# Designing a Nanobody Against an OmpA Family Protein

Target, an OmpA family protein from bacteria: MPDAATKLQIQELLNKIQDAYFDFARHTLRPDAETALRANSKTLSEIIQQYPDFRLTVEGYCDERGSDEFNMALGDARAKQAKDYLVSLGLPGGQLKTVSYGKEKQVCTEHDEDCWQKNRRAHLTQAQ

Starting nanobody, the first baseline: EVQLVESGGGLVQAGGSLRLSCVASGITLGNKLVAWYRQPPGNERDWVATILGTATDYADSVKGRFTVSRDNAKNTLYLQMNSLEPEDTATYYCWDDIEDIWGQGTLVTVSS

Co-folded model of the target and the binder:
């Protein structure tokens, strides 16, 4: 376990991490999602260089539409696409895991496209 | 090179059944997100059903009547259509999310 000072440094770097957003019912990375993940890969490489035991969770999320079961599968596919892209940029795959929250943990609950877009994302966080 | 080819369409009376096939070549369907759409005469393409891994989802208008499935050994997507209604008349297309490609379509005509 890192000490408190190292945890704060990791937290500061993690605050720079951007979400990767998806179109409705797609798990294909958009150009803007690729741009965000490239920026993330640079930040994550810095974290791993300073803390070689660092592990990352790539979380997949969906908007509210569709069944719980389907959205769990879609979230998993989104997380895997984001992870695979990060690995292609040089991050160590063994330090990255994926999880799907499907349509759970919505960051926006309005029933409109602006809100649904906020929920269709891959989110990167420290694994615990 | 990369192709999706639908088959199994035809003329059927209301209440009947058809099974559509979509054979992929140049790409492995595997566990990818693939879907069926349909285009009624003179209308836009409408989503019908999606399969991703073993998870499936359906348009409300076809739930309980249509079943999407996949045979990875044959690299083939299926759509089983039961209790067909005249409003199911359309050209049916299969579609792959990753490559964003469409088949050429297979016409289904449901007569009353």
């Amino acid at each position: 376990m890192p000490d408190a000072a190292t945890k704060l440094q990791i937290q500061e770097l993690l605050n720079k991490i951007q979400d990767a957003y998806f179109d409705f019912a797609r798990h294909t990375l958009r150009p803007d999602a690729e741009t965000a993940l490239r920026a993330n890969s640079k930040t994550l490489s810095e974290i791993i260089q300073q803390y070689p035991d660092f592990r990352l969770t790539v979380e997949g999320y969906c908007d509210e539409r569709g069944s719980d079961e389907f959205n769990m599968a879609l979230g998993d596919a989104r997380a895997k696409q984001a992870k695979d892209y990060l690995v292609s940029l040089g991050l160590p795959g063994g330090q990255l895991k994926t999880v799907s929250y499907g349509k759970e943990k919505q960051v926006c609950t309005e029933h409109d496209e602006d809100c649904w877009q906020k929920n269709r994302r891959a989110h990167l966080t420290q694994a615990q | 090179e990369v192709q999706l080819v639908e088959s199994g369409g035809g003329l059927v009376q209301a209440g009947g059944s058809l099974r559509l096939s979509c054979v992929a070549s140049g790409i492995t369907l595997g566990n990818k997100l693939v879907a069926w759409y349909r285009q009624p005469p003179g209308n836009e393409r409408d989503w019908v059903a999606t399969i991703l891994g073993t998870a499936t989802d359906y348009a409300d208008s076809v739930k309980g009547r249509f079943t999407v499935s996949r045979d990875n050994a044959k690299n083939t997507l299926y759509l089983q259509m039961n209790s067909l209604e005249p409003e199911d008349t359309a050209t049916y297309y299969c579609w792959d999310d990753i490559e964003d490609i469409w088949g050429q379509g297979t016409l289904v005509t449901v007569s009353s």

Numbering runs sequentially along each chain shown, not by an antibody scheme. The structures and the binding changes reported below are computational predictions, not experimental measurements.

The site on the target combines a loop, F24 to T28, with a second loop, R65 to S67, and helical residues E69, F70, A73, L74 and A77. It offers greasy and aromatic surface around F24 and F70, and a polar, positively charged patch at R26, H27 and T28. On the binder, L33 in CDR1 packs on target H27. In CDR2, T50, L52, A55 and D57 all meet target F70, and L52 also reaches A73 and L74. In CDR3, W95 packs on target R26, I98 packs on H27, and D97 forms a salt bridge with R26 plus hydrogen bonds around R26, H27 and T28.

## T to L at 56, W to D at 95, D to Q at 97, I to Y at 98

Three of these edits fall in CDR3, where W95 covers target R26, D97 pairs with it and I98 leans on H27. The fourth is in CDR2, where T56 only grazes target S67 and F70. Does the set improve on the baseline?

It ranks worse, so the baseline stays. The model finds no dependable placement for this design, which leaves no new contacts to read. One likely cost is W95, since aspartate cannot offer R26 the same broad aromatic surface.

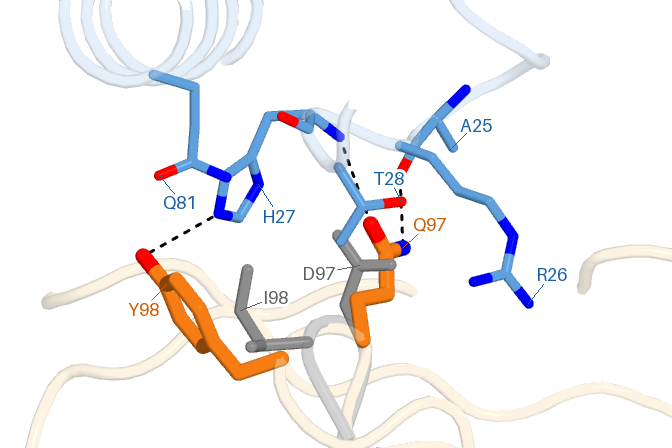
Close-up of D to Q at 97 and I to Y at 98, with the old side chains gray, the new ones orange and the target's A25, R26, H27, T28 and Q81 blue. These views use one predicted model apiece and draw its polar contacts as dashes; the text counts only contacts that most of the models share.

## T to V at 50, D to Q at 97, I to S at 98

Here T50, packed on target F70, becomes valine. D97 gives up its charge, and I98, packed on target H27, becomes a small polar serine. Is the trade worthwhile?

This design is predicted to bind better, and all three edits carry forward. V50 still packs on target F70. Q97 touches R26, H27 and T28 and hydrogen-bonds to H27, both side chain and backbone, but the salt bridge is gone. S98 has no lasting contact. The contacts do not explain the gain, because on paper more is lost than won.

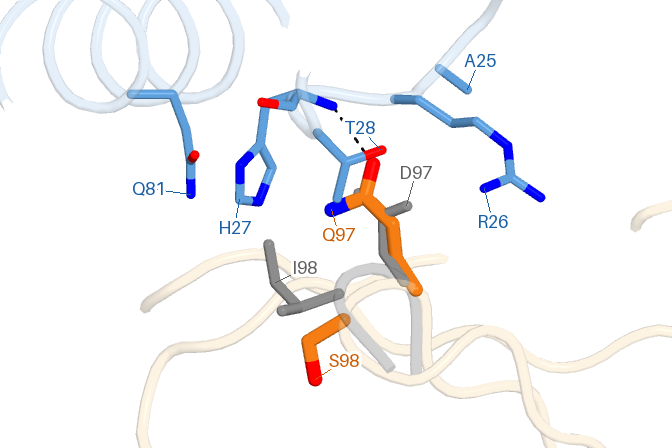
Close-up of D to Q at 97 and I to S at 98, with the target's A25, R26, H27, T28 and Q81.

## L to D at 33, L to F at 52, T to S at 56, D to S at 57

In the new baseline, L33 packs on target H27, and L52 on F70, A73 and L74. T56 makes only slight contact, while D57 packs on G66 and F70 and its side chain hydrogen-bonds to the backbone of S67. What happens when all four change?

The design ranks far worse and the baseline holds. No reliable pose emerges, so the blame cannot be divided. Placing a charge at position 33, where a greasy side chain had been packing, is a plausible contributor.

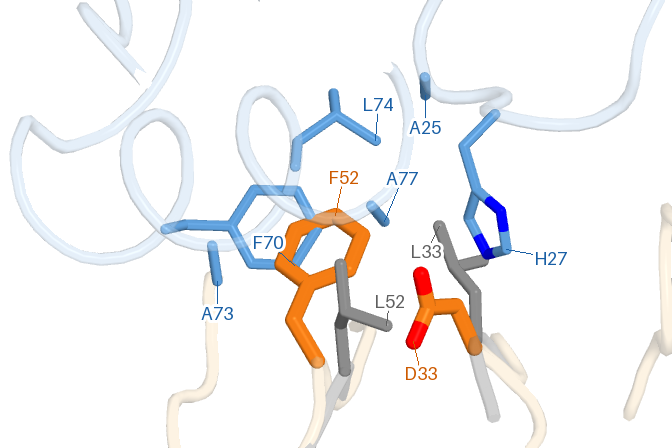
Close-up of L to F at 52 and L to D at 33, laid onto the earlier design's pose, with the target's A25, H27, F70, A73, L74 and A77.

## L to I at 33, D to S at 57, Q to R at 97

L33 packs on target H27, D57 on G66 and F70 with a hydrogen bond to S67, and Q97 on R26, H27 and T28. Can the interface absorb a reshaped L33, a shorter residue 57 and a positive charge at 97?

Apparently not: the design is predicted to bind far more weakly, and the baseline is kept. Its placement is too uncertain to show contacts. Arginine at 97 would probably be repelled by the target's own R26, though the other two edits may matter as well.

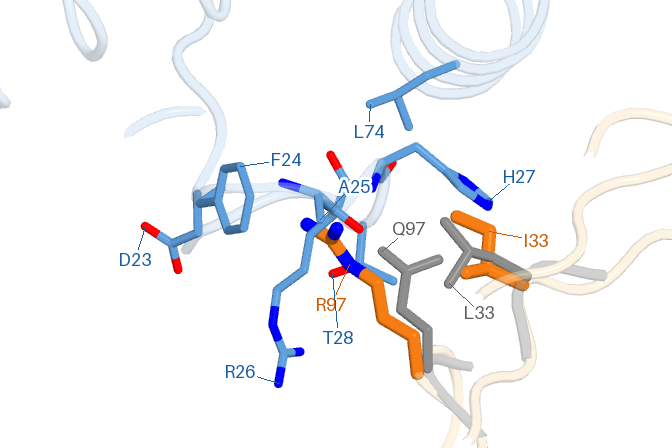
Close-up of Q to R at 97 and L to I at 33, laid onto the earlier design's pose, with the target's D23, F24, A25, R26, H27, T28 and L74.

## L to R at 33, A to G at 55, Q to H at 97, S to R at 98

A55 packs on target E69 and F70, L33 on H27, and Q97 on R26, H27 and T28; S98 touches nothing steadily. How does the patch around R26 receive two new arginines and a histidine, with A55 trimmed to glycine?

The result ranks far worse, leaving the baseline in place. Again the model cannot settle the complex. Added positive charge close to target R26 is the likeliest problem, but the loss of A55's side chain is not ruled out.

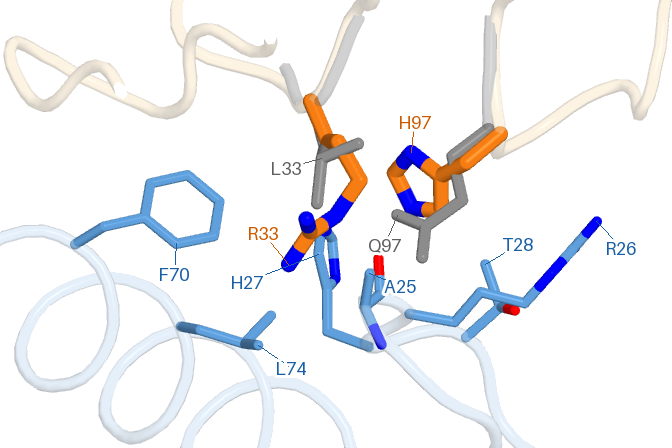
Close-up of L to R at 33 and Q to H at 97, laid onto the earlier design's pose, with the target's A25, R26, H27, T28, F70 and L74.

## V to I at 50, L to I at 52, S to G at 98

The two CDR2 edits are conservative, greasy for greasy: V50 packs on target F70, and L52 on F70, A73 and L74. At 98, a serine without steady contacts becomes glycine. Should such mild changes matter?

According to the model, they do. The design is predicted to bind far worse, and the baseline is unchanged. No trustworthy pose is available, and the earlier contacts do not say which edit is at fault.

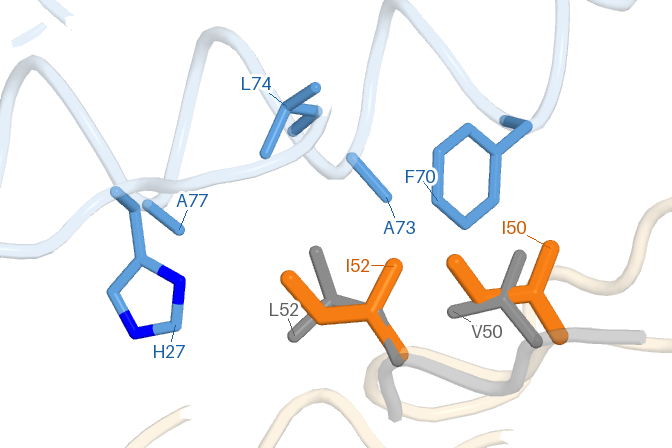
Close-up of L to I at 52 and V to I at 50, with the target's H27, F70, A73, L74 and A77.

## A to N at 55, D to S at 57, S to H at 98

A55 sits against target E69 and F70, D57 against G66 and F70 with its hydrogen bond to S67, and S98 is idle. Would more polar reach at 55 and a ring at 98 make up for a smaller residue at 57?

The design ranks far worse, so nothing is carried forward. Its pose is unresolved. Asparagine is larger and more polar than alanine, which may suit the contact with aromatic F70 poorly, but the three edits cannot be separated.

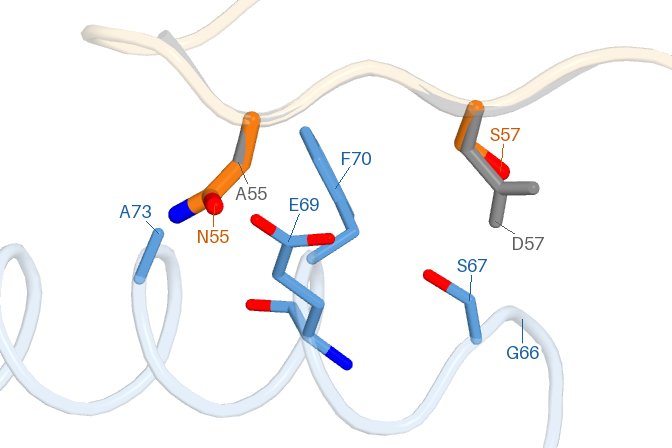
Close-up of A to N at 55 and D to S at 57, laid onto the earlier design's pose, with the target's G66, S67, E69, F70 and A73.

## G to N at 30, V to T at 50, A to I at 55, Q to D at 97

This set returns T50 and D97 to the starting residues. It also enlarges A55, which packs on target E69 and F70, and alters G30, which has no steady contact. V50 packs on F70, and Q97 on R26, H27 and T28. Does regaining a negative charge near R26 pay off?

Not in this company: the design is predicted to bind far more weakly, and the baseline remains. No firm placement is found. The bulk of isoleucine at 55 may crowd the contact with F70, though that is only a guess.

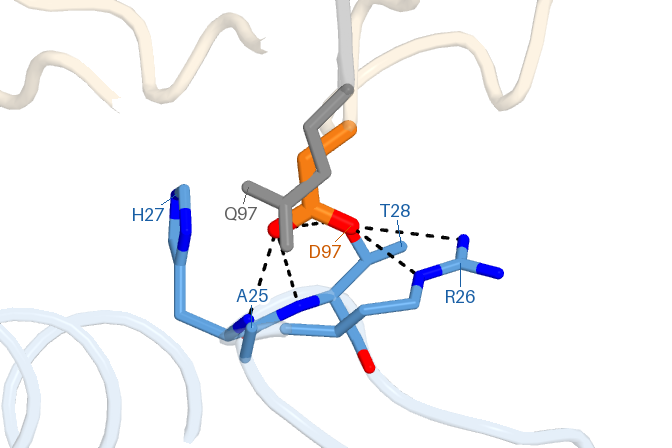
Close-up of Q to D at 97, with the target's A25, R26, H27 and T28.

## A to G at 55, Q to D at 97, S to E at 98

Now two negative charges arrive side by side near target R26, in place of Q97, which packs on R26, H27 and T28, and the contact-free S98. Meanwhile A55 loses the side chain that rests on target E69 and F70. Do the charges carry the day?

They do not; the design ranks far worse and the baseline stands. With the pose unsettled, the cause stays open. Glycine at 55 has no side chain to pack on F70, which could account for part of the loss.

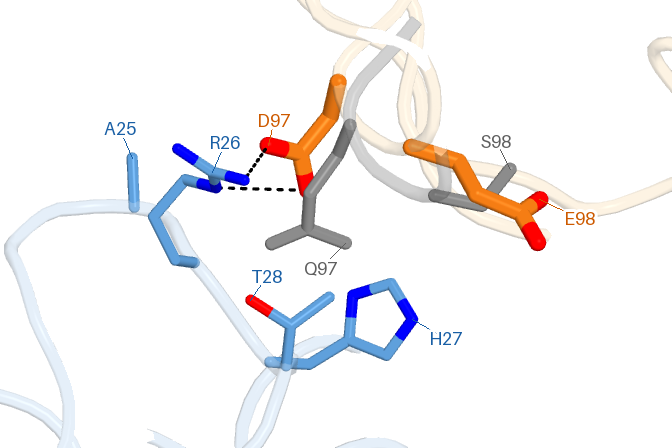
Close-up of Q to D at 97 and S to E at 98, with the target's A25, R26, H27 and T28.

## V to T at 50, D to F at 57, Q to D at 97

V50 packs on target F70; D57 packs on G66 and F70 and hydrogen-bonds to the backbone of S67; Q97 packs on R26, H27 and T28 with hydrogen bonds to H27. What follows when 57 turns aromatic while 50 and 97 go back to threonine and aspartate?

The design is predicted to bind far better, and it becomes the baseline with all three edits. F57 packs on target F24, R65, G66 and F70, and the binder's W47 now meets F24. D97 regains its salt bridge with R26 and hydrogen bonds to T28 and the backbone of H27, while L52 loses F70. Aromatic packing at 57 probably helps, but no single edit is isolated.

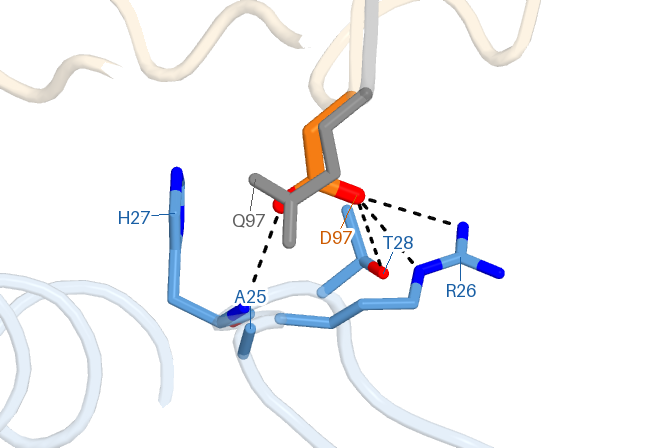
Close-up of Q to D at 97, with the target's A25, R26, H27 and T28.

## L to Y at 33, T to V at 50, F to Y at 57

L33 packs on target H27, T50 on F70, and F57 on F24, R65, G66 and F70. Would tyrosines, which add a hydroxyl to an aromatic ring, serve as well at 33 and 57, with valine back at 50?

The design ranks far worse, and the baseline keeps its place. No dependable pose supports a contact-by-contact comparison. Tyrosine at 33 is much bulkier than leucine and may not fit, but the hydroxyl at 57 is also a suspect.

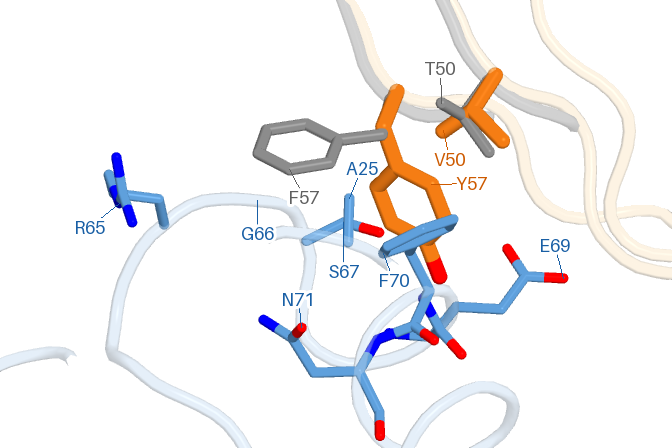
Close-up of F to Y at 57 and T to V at 50, laid onto the earlier design's pose, with the target's A25, R65, G66, S67, E69, F70 and N71.

## V to L at 34, L to I at 52, S to T at 98, E to L at 99

V34 and E99 have no steady target contact, L52 packs on target A73 and L74, and S98 just brushes T28. Can modest changes in size and polarity here move the prediction?

They can: this design is predicted to bind more tightly, and its four edits join the baseline. I52 packs on target F70 and A73, T98 hydrogen-bonds to H27, and D97 now packs on H27 too, whereas L33 loses its firm hold there. L34 and L99 still touch nothing. The new bond from T98 is a reasonable partial explanation, not a proven one.

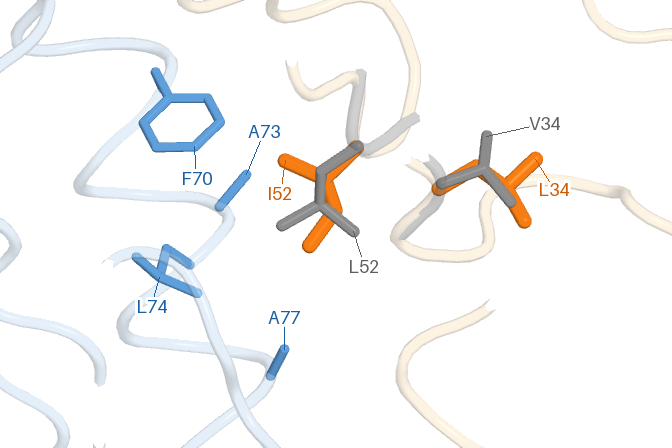
Close-up of L to I at 52 and V to L at 34, with the target's F70, A73, L74 and A77.

## L to I at 33, T to I at 50, F to L at 57

Each edit puts in an aliphatic side chain. L33 lightly touches target A25, H27 and L74; T50 packs on F70; F57 packs on F24, R65, G66 and F70. Is greasy character enough without the ring?

The design is predicted to bind far worse, so the baseline is retained. I33 packs on target H27, and I50 reaches both F24 and F70, but L57 keeps only F24 and F70. Leucine lacks phenylalanine's aromatic face, which may explain the lost hold on R65 and G66.

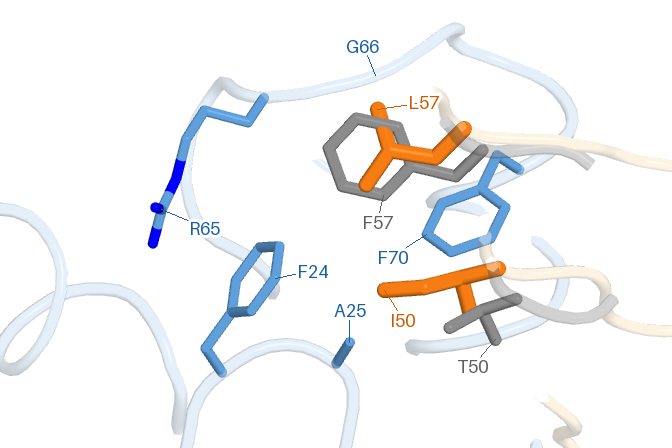
Close-up of F to L at 57 and T to I at 50, with the target's F24, A25, R65, G66 and F70.

## I to V at 52, A to V at 55, T to V at 98

Valine goes in at three places: for I52, packed on target F70 and A73; for A55, packed on E69 and F70; and for T98, hydrogen-bonded to H27. How much does the interface notice?

A great deal, it seems. The design ranks far worse and the baseline does not move. The pose is not reliable enough to read. Valine is close to threonine in size but cannot hydrogen-bond through its side chain, so losing the link to H27 may contribute.

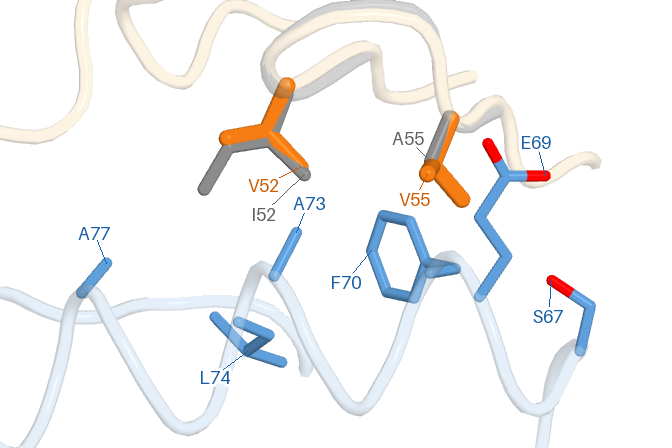
Close-up of I to V at 52 and A to V at 55, laid onto the earlier design's pose, with the target's S67, E69, F70, A73, L74 and A77.

## T to S at 50, I to L at 52, F to W at 57, D to G at 100

T50 packs on target F70, I52 on F70 and A73, and F57 on F24, R65, G66 and F70; D100 barely meets R26. If an aromatic ring is useful at 57, is a larger one more so?

The design ranks far worse, and the baseline survives. Yet W57 keeps every contact of F57 and adds target A25, L52 adds L74, L33 packs on H27, and S50 stays on F70. Only G100 comes away empty. The contacts therefore fail to explain the drop.

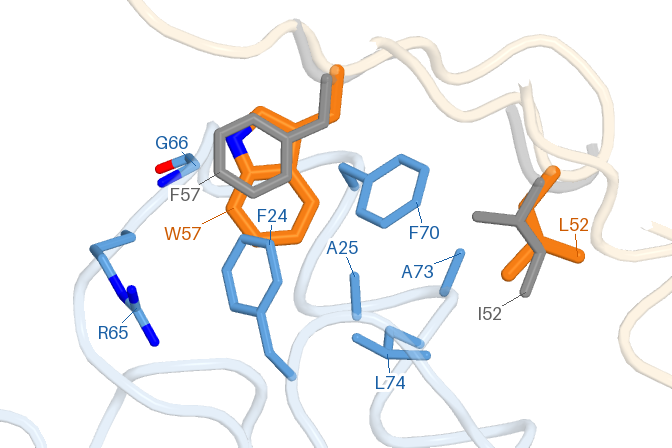
Close-up of F to W at 57 and I to L at 52, with the target's F24, A25, R65, G66, F70, A73 and L74.

## L to N at 33, T to G at 50, F to L at 57

This set makes 33 polar, strips the side chain from 50 and removes the ring at 57. L33 lightly touches target A25, H27 and L74, T50 packs on F70, and F57 spans F24, R65, G66 and F70. What remains of the binding?

Little, by the model's reckoning: the design is predicted to bind far more weakly, and the baseline is untouched. No clear pose results. All three edits reduce nonpolar or aromatic surface, a likely shared cause.

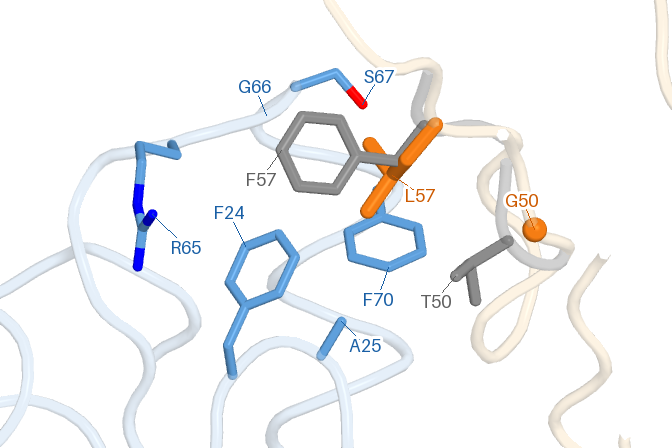
Close-up of F to L at 57 and T to G at 50, laid onto the earlier design's pose, with the target's F24, A25, R65, G66, S67 and F70.

## T to Y at 54, D to N at 97, D to Q at 100

D97 packs on target R26 and H27, holds a salt bridge with R26 and hydrogen-bonds to H27 and T28. T54 grazes E69, and D100 grazes R26. Can neutral amides replace both aspartates?

The design ranks worse, and the baseline stays. The binder shifts to a different pose, in which N97 hydrogen-bonds to target S41 and the backbone of L89, Q100 packs on R38 and K42, and Y54 has no steady contact. Without its charge, residue 97 cannot form the salt bridge, which may loosen the original placement. Still, glutamine at 97 once sat in an improved design, so charge alone does not settle the matter.

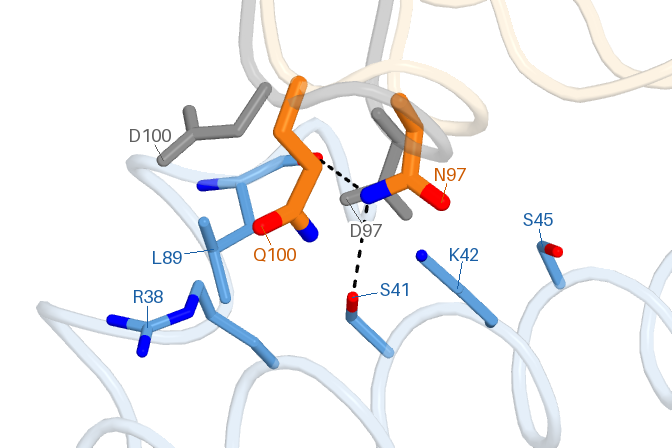
Close-up of D to N at 97 and D to Q at 100, with the old binder laid onto the new pose and the target's R38, S41, K42, S45 and L89.

## K to R at 32, I to L at 52, F to D at 57

K32 has no steady contact, I52 packs on target F70 and A73, and F57 covers F24, R65, G66 and F70. Does the interface tolerate a return to L52 and D57, with arginine at 32?

The design is predicted to bind far worse, and the baseline stays. D57 touches only target F70, W47 loses F24, and L52 packs on A73 and L74. D97 gains a backbone hydrogen bond to R26, and R32 remains without contact. Small, charged aspartate cannot replace the aromatic packing of F57, the likeliest reason for the drop.

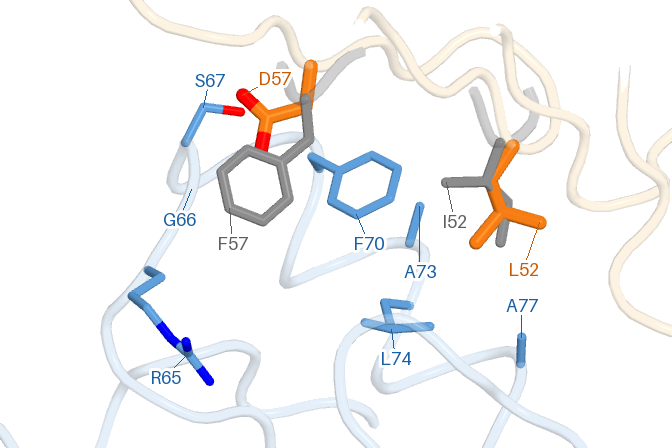
Close-up of I to L at 52 and F to D at 57, with the target's R65, G66, S67, F70, A73, L74 and A77.

## The best design

The standing baseline is the overall best, and it ranks far better than the starting nanobody. It differs by V to L at 34, L to I at 52, D to F at 57, I to T at 98 and E to L at 99. T50 and D97 match the start again after their detour.

Best design: EVQLVESGGGLVQAGGSLRLSCVASGITLGNKLLAWYRQPPGNERDWVATIIGTATFYADSVKGRFTVSRDNAKNTLYLQMNSLEPEDTATYYCWDDTLDIWGQGTLVTVSS

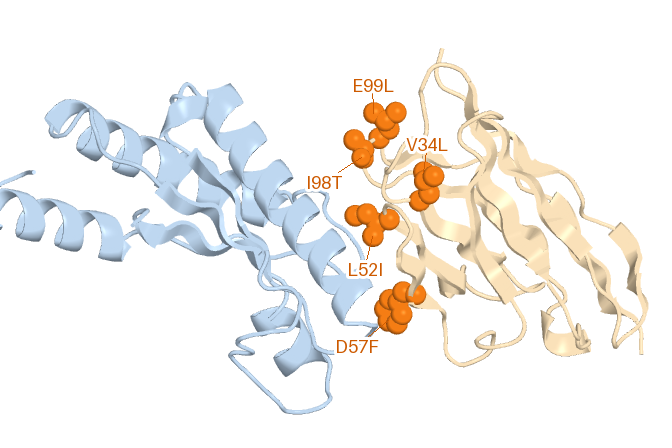
The whole final complex, with the target pale blue, the binder pale orange and the side chains that differ from the start shown as orange spheres.

## What this target wants from a binder

The predictions favor an aromatic CDR2 face against target F24 and F70, beside a negative charge at R26. Position 57 carries the clearest lesson. Phenylalanine arrives with the largest gain, while designs with tyrosine, tryptophan, leucine or aspartate in its place all rank far worse, though always alongside other edits. W47 supports it on F24 and is never varied.

Around F70, the predictions favor threonine at 50, isoleucine at 52 and small alanine at 55. Valine at 50 and leucine at 52 also appear in earlier baselines, so those preferences are soft. At 55, glycine, asparagine, isoleucine and valine all appear only in losing designs.

At 97, aspartate suits R26, H27 and T28 best in the final setting, but it does not rescue a design by itself, and glutamine once sits in an improved one. Arginine or histidine there is best avoided. W95 is worth keeping on R26, on the evidence of one losing design. At 98, threonine can hydrogen-bond to H27. At 33, every replacement for leucine falls in a losing design. L34 and L99 touch nothing, so their share in the gain remains unknown.